The target is an archaeal protein annotated as a nickel uptake substrate-specific transmembrane region, and the sequence shown may be a single domain of it. The site is a surface of strands and loops, where aromatic and aliphatic side chains lie among charged ones. The binder is a 90-residue minibinder.

Target sequence: MSDHLLWVEIKDNVAPRTLHRAYCFFGHPSVASSLYAPLMDEAYLLIPKGEKIGLELQKGSWLPGYGHAEHLFADIMFFWQGDYRFVSIRSPGVYDLGWHGARSDPFLSINYAKAVIHAGDGPNRNWDAGLPLELIPDRAPYALEAGEEVNINVKFLGQPVRASCTASYWTWDEHGDKRVQRGDAEENGDFCVKLSQGGLWFVDAAYSLPEPGIWKATHSLANFFKSGDMLPYNTKRYKTTLSLWVR

Starting binder: DDDDEVDVDENDPDFSASLKKLLKSLKKLGIKFKLKKKKSKSSKTFVLTLAEENLQRASTKALSYGAQLEVNGNKIELTFPDDDDDDDDD

In silico complex, binder last:
């Protein structure tokens, strides 16, 4: 669905040479029953030295606290001190609300997710992963506390853009509104987030380009298409998510 | 550290499919290594010795193949608990 979010979860402060599990989720935040293991084009770790380390994700279907929850995961040991970026890139796919009776306007859905991990001592200021649509915090994302603000700069191909942004947090209260801020980034790409409470936060941005094309399906979806089908689209819709742990 | 490791025989019954996949992957990546086996009673623990700059990539590959690992200096101690001692399914 076009409202699904891709995000990653991993501890944001780690000691070198310790083992940690990174998770990738696709679904609605705070709704464990909505979670699915996404089809993933790529998952990788950017180490402090800048090298990209590919990750082979495994499927899981159960998590403590969540119960049944489809996901992907990888175990990681960090060796260098400094800042890492864990990146996941969902396999793109065409979606069309016309399949559900709305006006047909097919788009290519493109999803990125990032988390920053601080290992050992001292800040490393490399929080950029070089993604086509990217969220860059103005200060250490692993040192955020409730009551603070963080500015997130949204860039498309390295340039600030007015993207549609949301900030939300995970809650087990099924009746609570999880989306605490919604709006467009400023003309300079800035989206200022007020961190009203501790816990797991998601900042996401969406940016659409009127770039038509044809997608050769890499998977099947219900009765709408099969692997190998050639599906036209009118726009590319980029979405990106930055996961944050707030104290 | 020394003397608790022996050379590995490629016919070793503990030389699992997962370990073989790992070694192939490391060779494909151009990662130089030495492989030994611990003398311990468990006899299923292997030791990869490799340059410090390769620890991240090698450990990531080992974990992807289901290894349990511990790292001491530039040595990665590996166990593959998911591998079956029996052949494929009966």
């Amino acid at each position: 669905m076009s409202d699904h979010l891709l995000w990653v979860e991993i501890k944001d402060n780690v000691a070198p040479r310790t083992l940690h599990r990174a998770y990738c989720f696709f679904g609605h935040p705070s709704v464990a029953s909505s979670l699915y293991a996404p089809l993933m084009d790529e998952a990788y770790l950017l180490i402090p030295k800048g090298e990209k380390i590919g990750l082979e994700l495994q499927k899981g279907s159960w998590l403590p606290g969540y119960g049944h929850a489809e996901h992907l995961f990888a175990d990681i040991m960090f060796f260098w001190q400094g800042d890492y970026r864990f990146v996941s890139i969902r396999s793109p796919g065409v979606y069309d609300l016309g399949w559900h009776g709305a006006r047909s306007d097919p788009f290519l859905s493109i999803n990125y997710a990032k988390a920053v991990i601080h290992a050992g001592d001292g800040p490393n200021r490399n929080w950029d992963a070089g993604l086509p649509l990217e969220l860059i915090p103005d200060r250490a994302p692993y040192a955020l506390e409730a009551g603070e603000e963080v500015n997130i700069n949204v860039k498309f191909l390295g340039q600030p853009v007015r993207a549609s942004c949301t900030a939300s947090y995970w809650t087990w209260d099924e009746h609570g509104d999880k989306r605490v801020q919604r709006g467009d980034a400023e003309e300079n790409g800035d989206f200022c987030v007020k961190l009203s409470q501790g816990g797991l936060w998601f900042v996401d941005a969406a940016y659409s380009l009127p770039e038509p094309g044809i997608w050769k399906a890499t998977h099947s979806l219900a009765n709408f298409f099969k692997s190998g089908d050639m599906l036209p689209y009118n726009t590319k819709r980029y979405k990106t998510t930055l996961s944050l742990w707030v104290r | 550290d020394d003397d608790d490791e022996v050379d590995v025989d490629e016919n070793d019954p503990d030389f699992s499919a997962s370990l073989k996949k790992l070694l192939k992957s490391l060779k494909k990546l151009g990662i130089k290594f030495k492989l030994k086996k611990k003398k311990s009673k468990s006899s299923k623990t292997f030791v990869l010795t490799l340059a410090e700059e390769n620890l991240q990539r090698a450990s990531t590959k080992a974990l992807s193949y289901g290894a349990q690992l511990e790292v001491n200096g530039n040595k990665i101690e590996l166990t593959f608990p998911d591998d079956d001692d029996d052949d494929d399914d009966d």

Every structure and every change in binding described here is computed, not measured.

The starting binder lays its second helix across the site. Its L55, Q56 and S59 gather at target F79, its L63 rests against target L19, D75 and I76, and its R57 pairs with target E51. The binder's third strand brings L69 and V71 against target M77. Each variant is made from, and compared with, the template, meaning the best design so far.

## Variant 1: E53→S and L55→I

The predicted consequence of E53→S with L55→I is greatly weakened binding. In the template helix, E53 only grazes target W80, while L55 lies against target F79. The variant has no reliable placement on the target. A β-branched isoleucine may fit this helical position poorly, but the effects of the two mutations cannot be separated. Neither is kept.

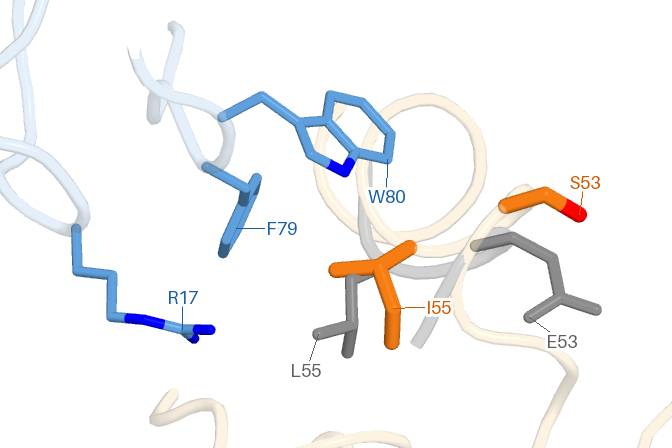
Binder L55→I and E53→S near target R17, F79 and W80, with old side chains gray, new ones orange and target residues blue. In every panel, a dashed line is a polar contact in that particular model; the discussion ignores those that don't recur across predictions.

## Variant 2: Q56→M and G73→N

For Q56→M with G73→N, the computed effect on binding is favorable. Helix residue Q56 touches target I47, I53 and F79 and hydrogen-bonds to the backbone of M77 and F79. Methionine gives up those bonds and settles among target I53, F78, F79, W80 and Y84, a largely aromatic pocket that plausibly suits a flexible, nonpolar chain. Loop position 73 keeps its backbone hydrogen bond to target R17. Elsewhere, binder S64 gains a backbone hydrogen bond to target Q58, and binder T60 leaves target I53. Both mutations enter the template.

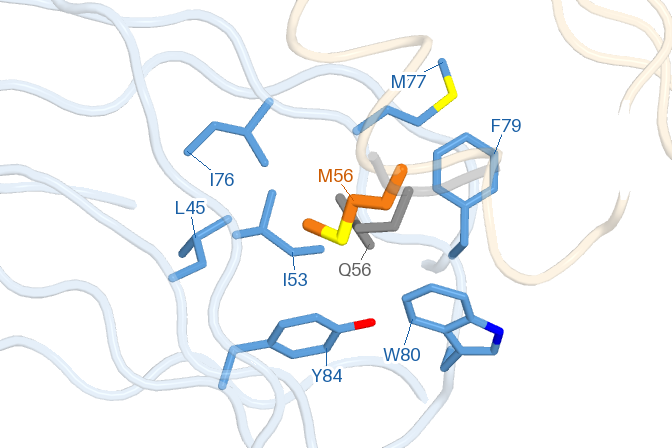
Binder Q56→M among target L45, I53, I76, M77, F79, W80 and Y84.

## Variant 3: L63→H

L63→H is predicted to be strongly unfavorable for binding. The leucine extends from the helix to target L19, D75 and I76, and with histidine no dependable complex emerges. A polar, rigid ring is probably a poor match for the aliphatic side chains of this patch. Leucine stays.

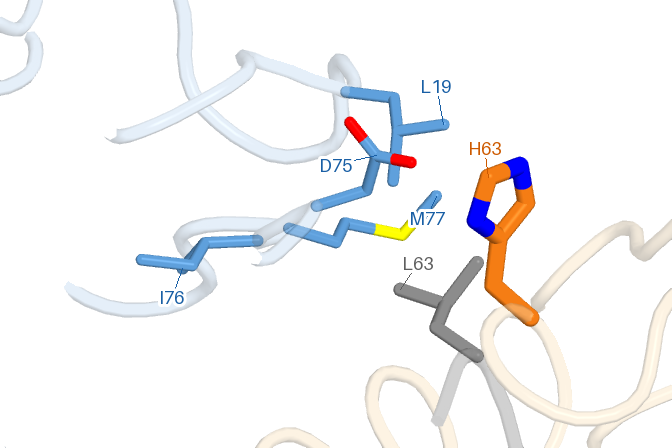
Binder L63→H beside target L19, D75, I76 and M77.

## Variant 4: E52→I and M56→I

E52→I with M56→I may render the binder far less potent than the template, according to the prediction. Binder position 52 only brushes target W80 in either form. I56 meets target L45, I53, F79 and W80 but misses F78 and Y84. Binder T60 and S64 gain contacts, yet R57 loses its bonds to target E51 and K52, and L63 parts from target I76. This pattern suggests a shifted helix, though it cannot be assigned to either mutation alone. Both are dropped.

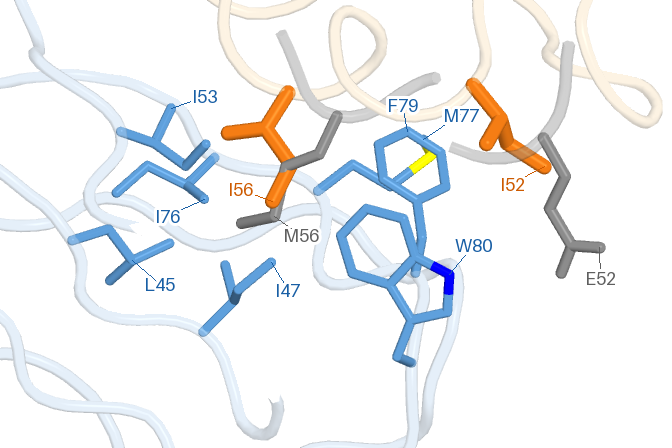
Binder M56→I and E52→I with target L45, I53, F79, W80 and their neighbours.

## Variant 5: V71→S

V71→S appears to improve predicted binding. On the binder's third strand, valine touches target M77 and F79. Serine keeps the F79 contact, releases M77 and forms a hydrogen bond to target R17, so a small hydroxyl seems well suited to this border between an aromatic ring and a charged group. Binder E52 also gains a hydrogen bond to target W80, and binder T60 now rests on target L55. S71 joins the template.

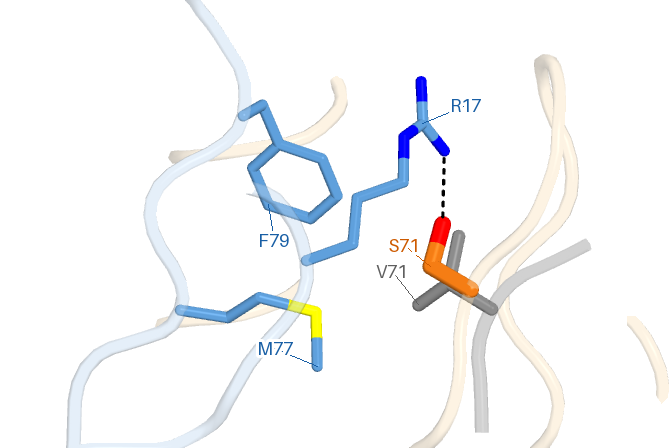
Binder V71→S beside target R17, M77 and F79.

## Variant 6: S64→Y and E70→D

The modelled consequence of S64→Y with E70→D is roughly preserved binding. At helix position 64, a backbone hydrogen bond to target Q58 gives way to tyrosine packing against target E56 and Q58. On the strand, the shorter D70 loses a marginal contact with target M77. Gains and losses may offset each other, and the template is unchanged.

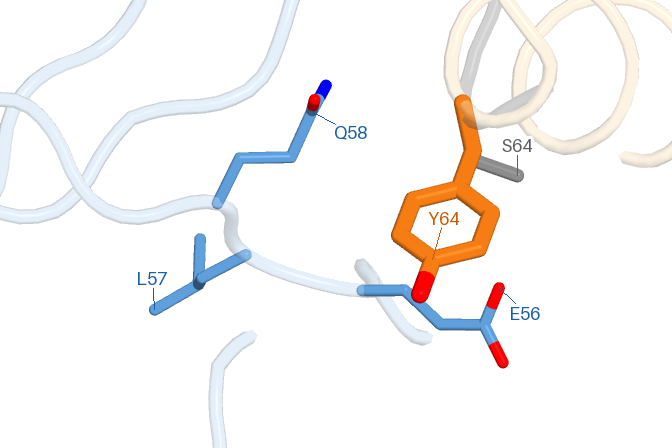
Binder S64→Y next to target E56, L57 and Q58.

## Variant 7: E53→R

For E53→R, the expected effect on binding is about neutral. Glutamate and arginine alike only skim target W80, which probably explains why this helix position tolerates a reversal of charge. The template retains E53.

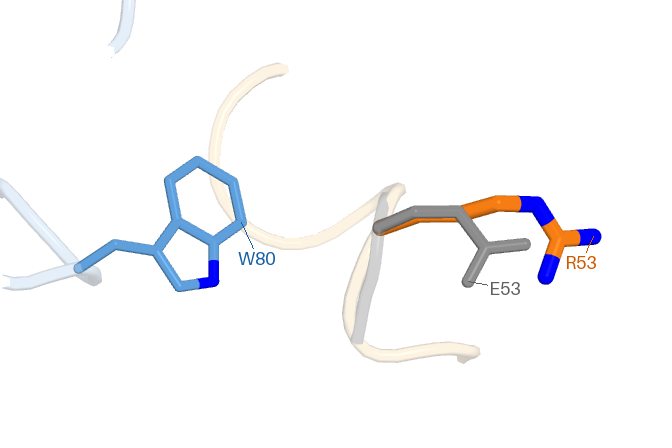
Binder E53→R near target W80.

## Variant 8: L55→Y

L55→Y is computed to be unfavorable for binding. Tyrosine lies against target F79 just as leucine does, so the contacts do not explain the loss. The larger, flatter side chain may simply fit less well. It is not adopted.

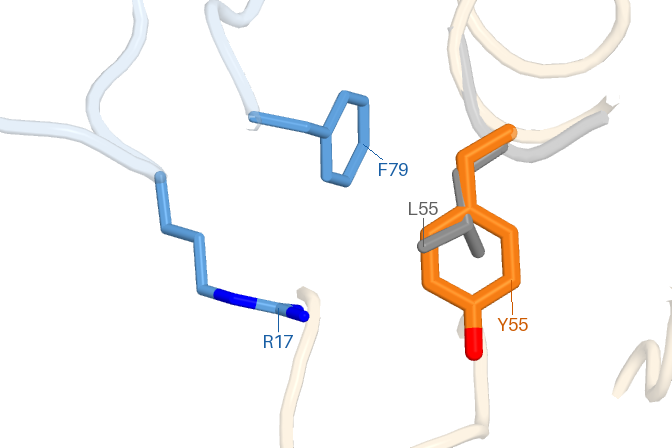
Binder L55→Y with target R17 and F79.

## Variant 9: L55→G

L55→G is expected to leave the binder much less potent than the template. Without a side chain, position 55 hardly reaches target F79. Binder I76 now touches that ring, but binder E52 loses its hydrogen bond to target W80, and binder R57 comes away from target I53. Lost nonpolar surface and glycine's tendency to loosen a helix are both likely causes. L55 remains.

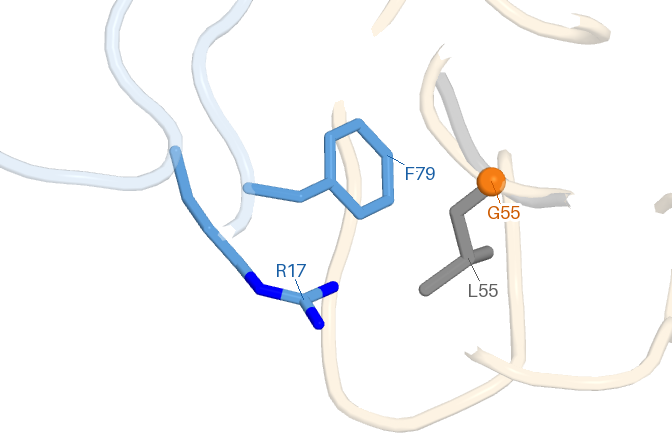
Binder L55→G with target R17 and F79.

## Variant 10: K61→H and N73→F

K61→H with N73→F appears to impair modelled binding. Helix residue K61 forms a salt bridge with target E56, which the shorter, mostly uncharged histidine scarcely reaches. In the loop, F73 preserves the backbone hydrogen bond to target R17. The missing ion pair is the more visible explanation, although a cost from the phenylalanine cannot be excluded. Neither mutation is carried forward.

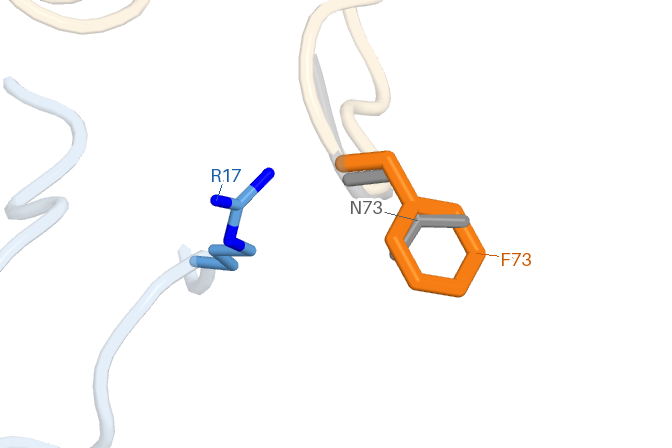
Binder N73→F near target R17.

## Variant 11: S71→I

The computed consequence of S71→I is sharply weakened binding. Isoleucine touches target M77 and F79, as valine does at this position, and forfeits the hydrogen bond to target R17. The links from binder E52 to target W80 and from binder T60 to target L55 vanish too. Polar bonding thus seems worth more here than added nonpolar bulk, and serine stays.

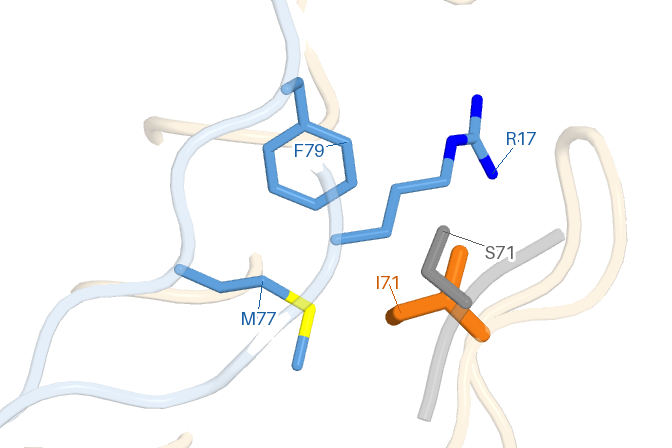
Binder S71→I beside target R17, M77 and F79.

## Variant 12: M56→W

For M56→W, the predicted effect on binding is severely unfavorable. In the current template, methionine is surrounded by target L45, I53, F78, F79, W80 and Y84. The tryptophan variant finds no convincing bound arrangement, presumably because its rigid double ring is too large for the pocket. It is set aside.

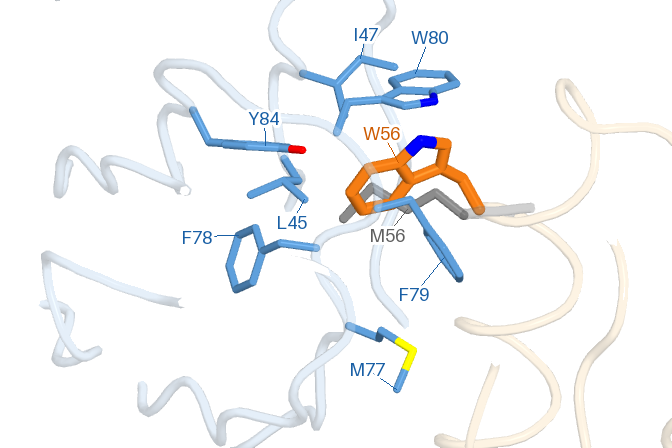
Binder M56→W among target L45, I47, M77, F78, F79, W80 and Y84.

## Variant 13: M56→L and E70→Q

M56→L with E70→Q is essentially neutral for predicted binding. Leucine holds on to target I53, F79 and W80 while giving up L45, F78 and Y84, and binder position 70 stays at the fringe of target M77. A nonpolar chain of about methionine's size appears adequate even without reaching the whole pocket. The template stands.

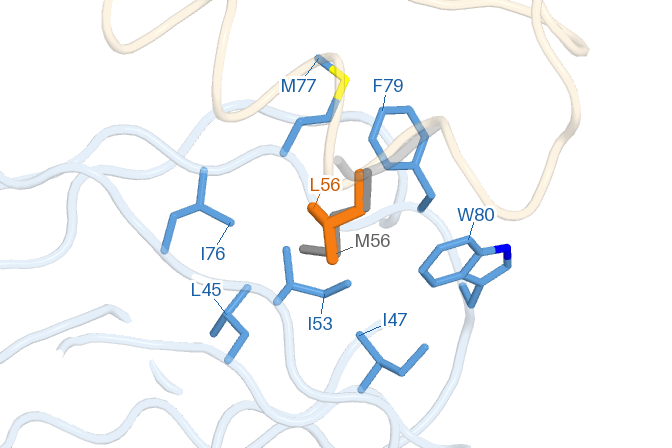
Binder M56→L among target L45, I47, I53, I76, M77, F79 and W80.

## Variant 14: M56→L and S59→L

M56→L with S59→L may make the binder far less potent than the template, as modelled. Template residues M56 and S59 both touch target F79, whereas the variant cannot be placed with confidence. Because L56 is tolerated alongside Q70, suspicion falls on S59→L or on the pairing. The helix probably passes too close to the target ring to leave room for leucine at 59. Both mutations are discarded.

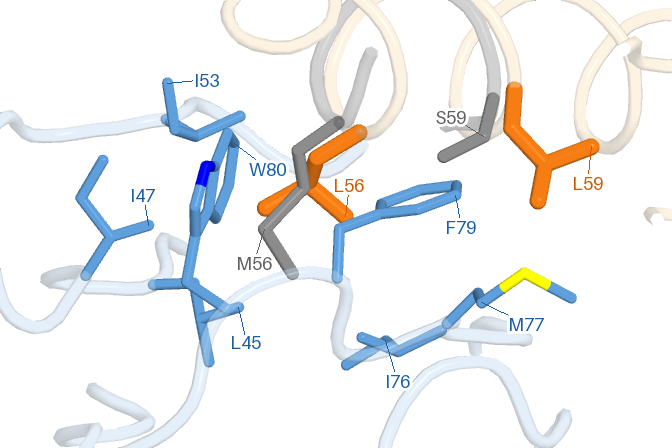
Binder M56→L and S59→L with target I53, M77, F79, W80 and their neighbours.

## Variant 15: M56→F

M56→F appears to impair computed binding. Phenylalanine retains all of methionine's partners and adds target I47 and I76, so the contacts alone do not account for the result. A stiff ring may crowd a pocket to which a flexible chain can adapt: touching more residues need not mean fitting better. Methionine is retained.

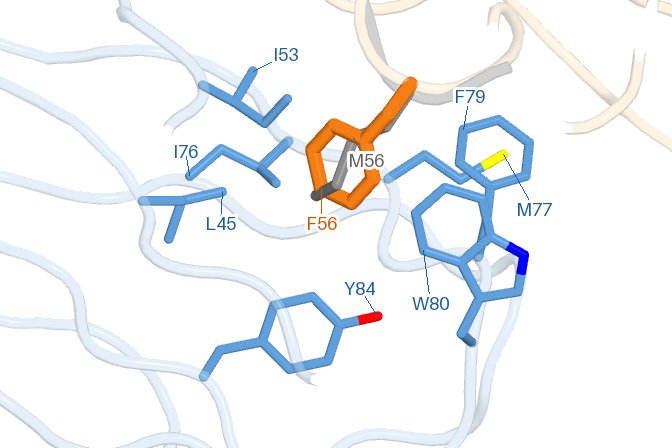
Binder M56→F among target L45, I53, I76, M77, F79, W80 and Y84.

## Variant 16: N73→G

The expected consequence of N73→G is largely preserved binding. This loop residue bonds to target R17 through its backbone, which glycine also provides. Since restoring the starting residue changes little, the gain in variant 2 most likely comes from Q56→M. The template keeps N73.

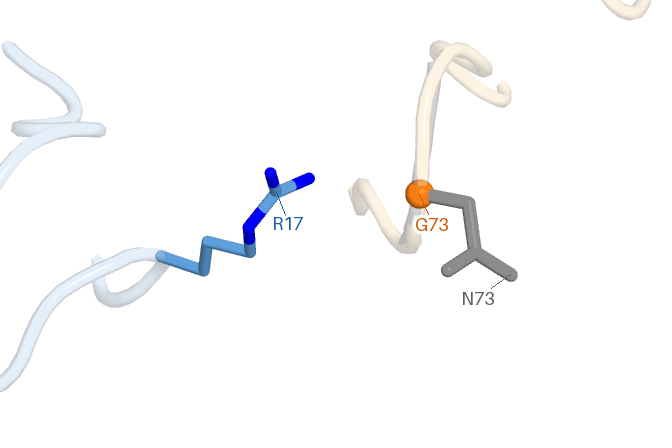
Binder N73→G near target R17.

## Variant 17: R57→Y

For R57→Y, the modelled effect on binding is unfavorable. From the helix, arginine forms a salt bridge with target E51, hydrogen-bonds to the backbone of target K52 and lies along target I53. Tyrosine makes no persistent contact, probably because it lacks both the charge and the flexible reach. R57 stays.

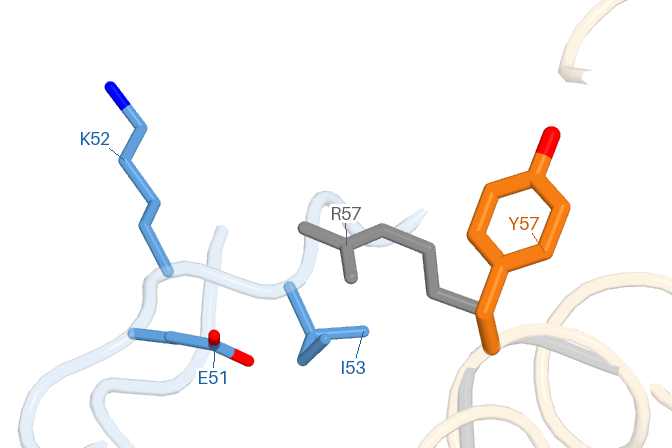
Binder R57→Y beside target E51, K52 and I53.

## The resulting interface

The best design is variant 5, which carries Q56→M, V71→S and G73→N. It is predicted to bind far better than the starting binder, and its interface is modelled with confidence.

Final binder: DDDDEVDVDENDPDFSASLKKLLKSLKKLGIKFKLKKKKSKSSKTFVLTLAEENLMRASTKALSYGAQLESNNNKIELTFPDDDDDDDDD

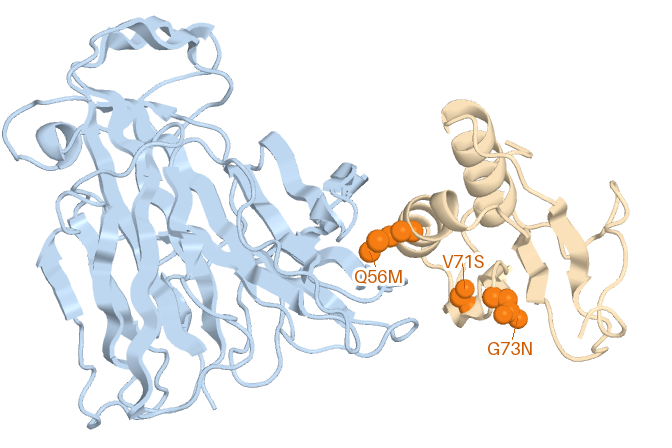
The whole final complex, with the target pale blue, the binder pale orange and the side chains that differ from the start as orange spheres.

The predictions favor a binder whose helix fits closely around target F79 and the adjoining pocket of I53, W80 and Y84. Binder position 56 calls for a medium-sized, adaptable nonpolar chain, either methionine or apparently leucine. Aromatic rings fare worse there, as does isoleucine when paired with E52→I. Leucine is the preferred residue among those tried at binder positions 55 and 63, and position 59 probably needs to stay small.

Around this core, the predictions favor specific polar partners: binder S71 for target R17, binder R57 for target E51 and, less certainly, binder K61 for target E56 and binder E52 for target W80. Binder positions 53, 64, 70 and 73 accept at least some substitutions with little change. The changes to avoid are those that crowd the surroundings of target F79, strip nonpolar cover from that ring, put histidine against the patch at target L19, or trade the polar bonds at the rim for bulk.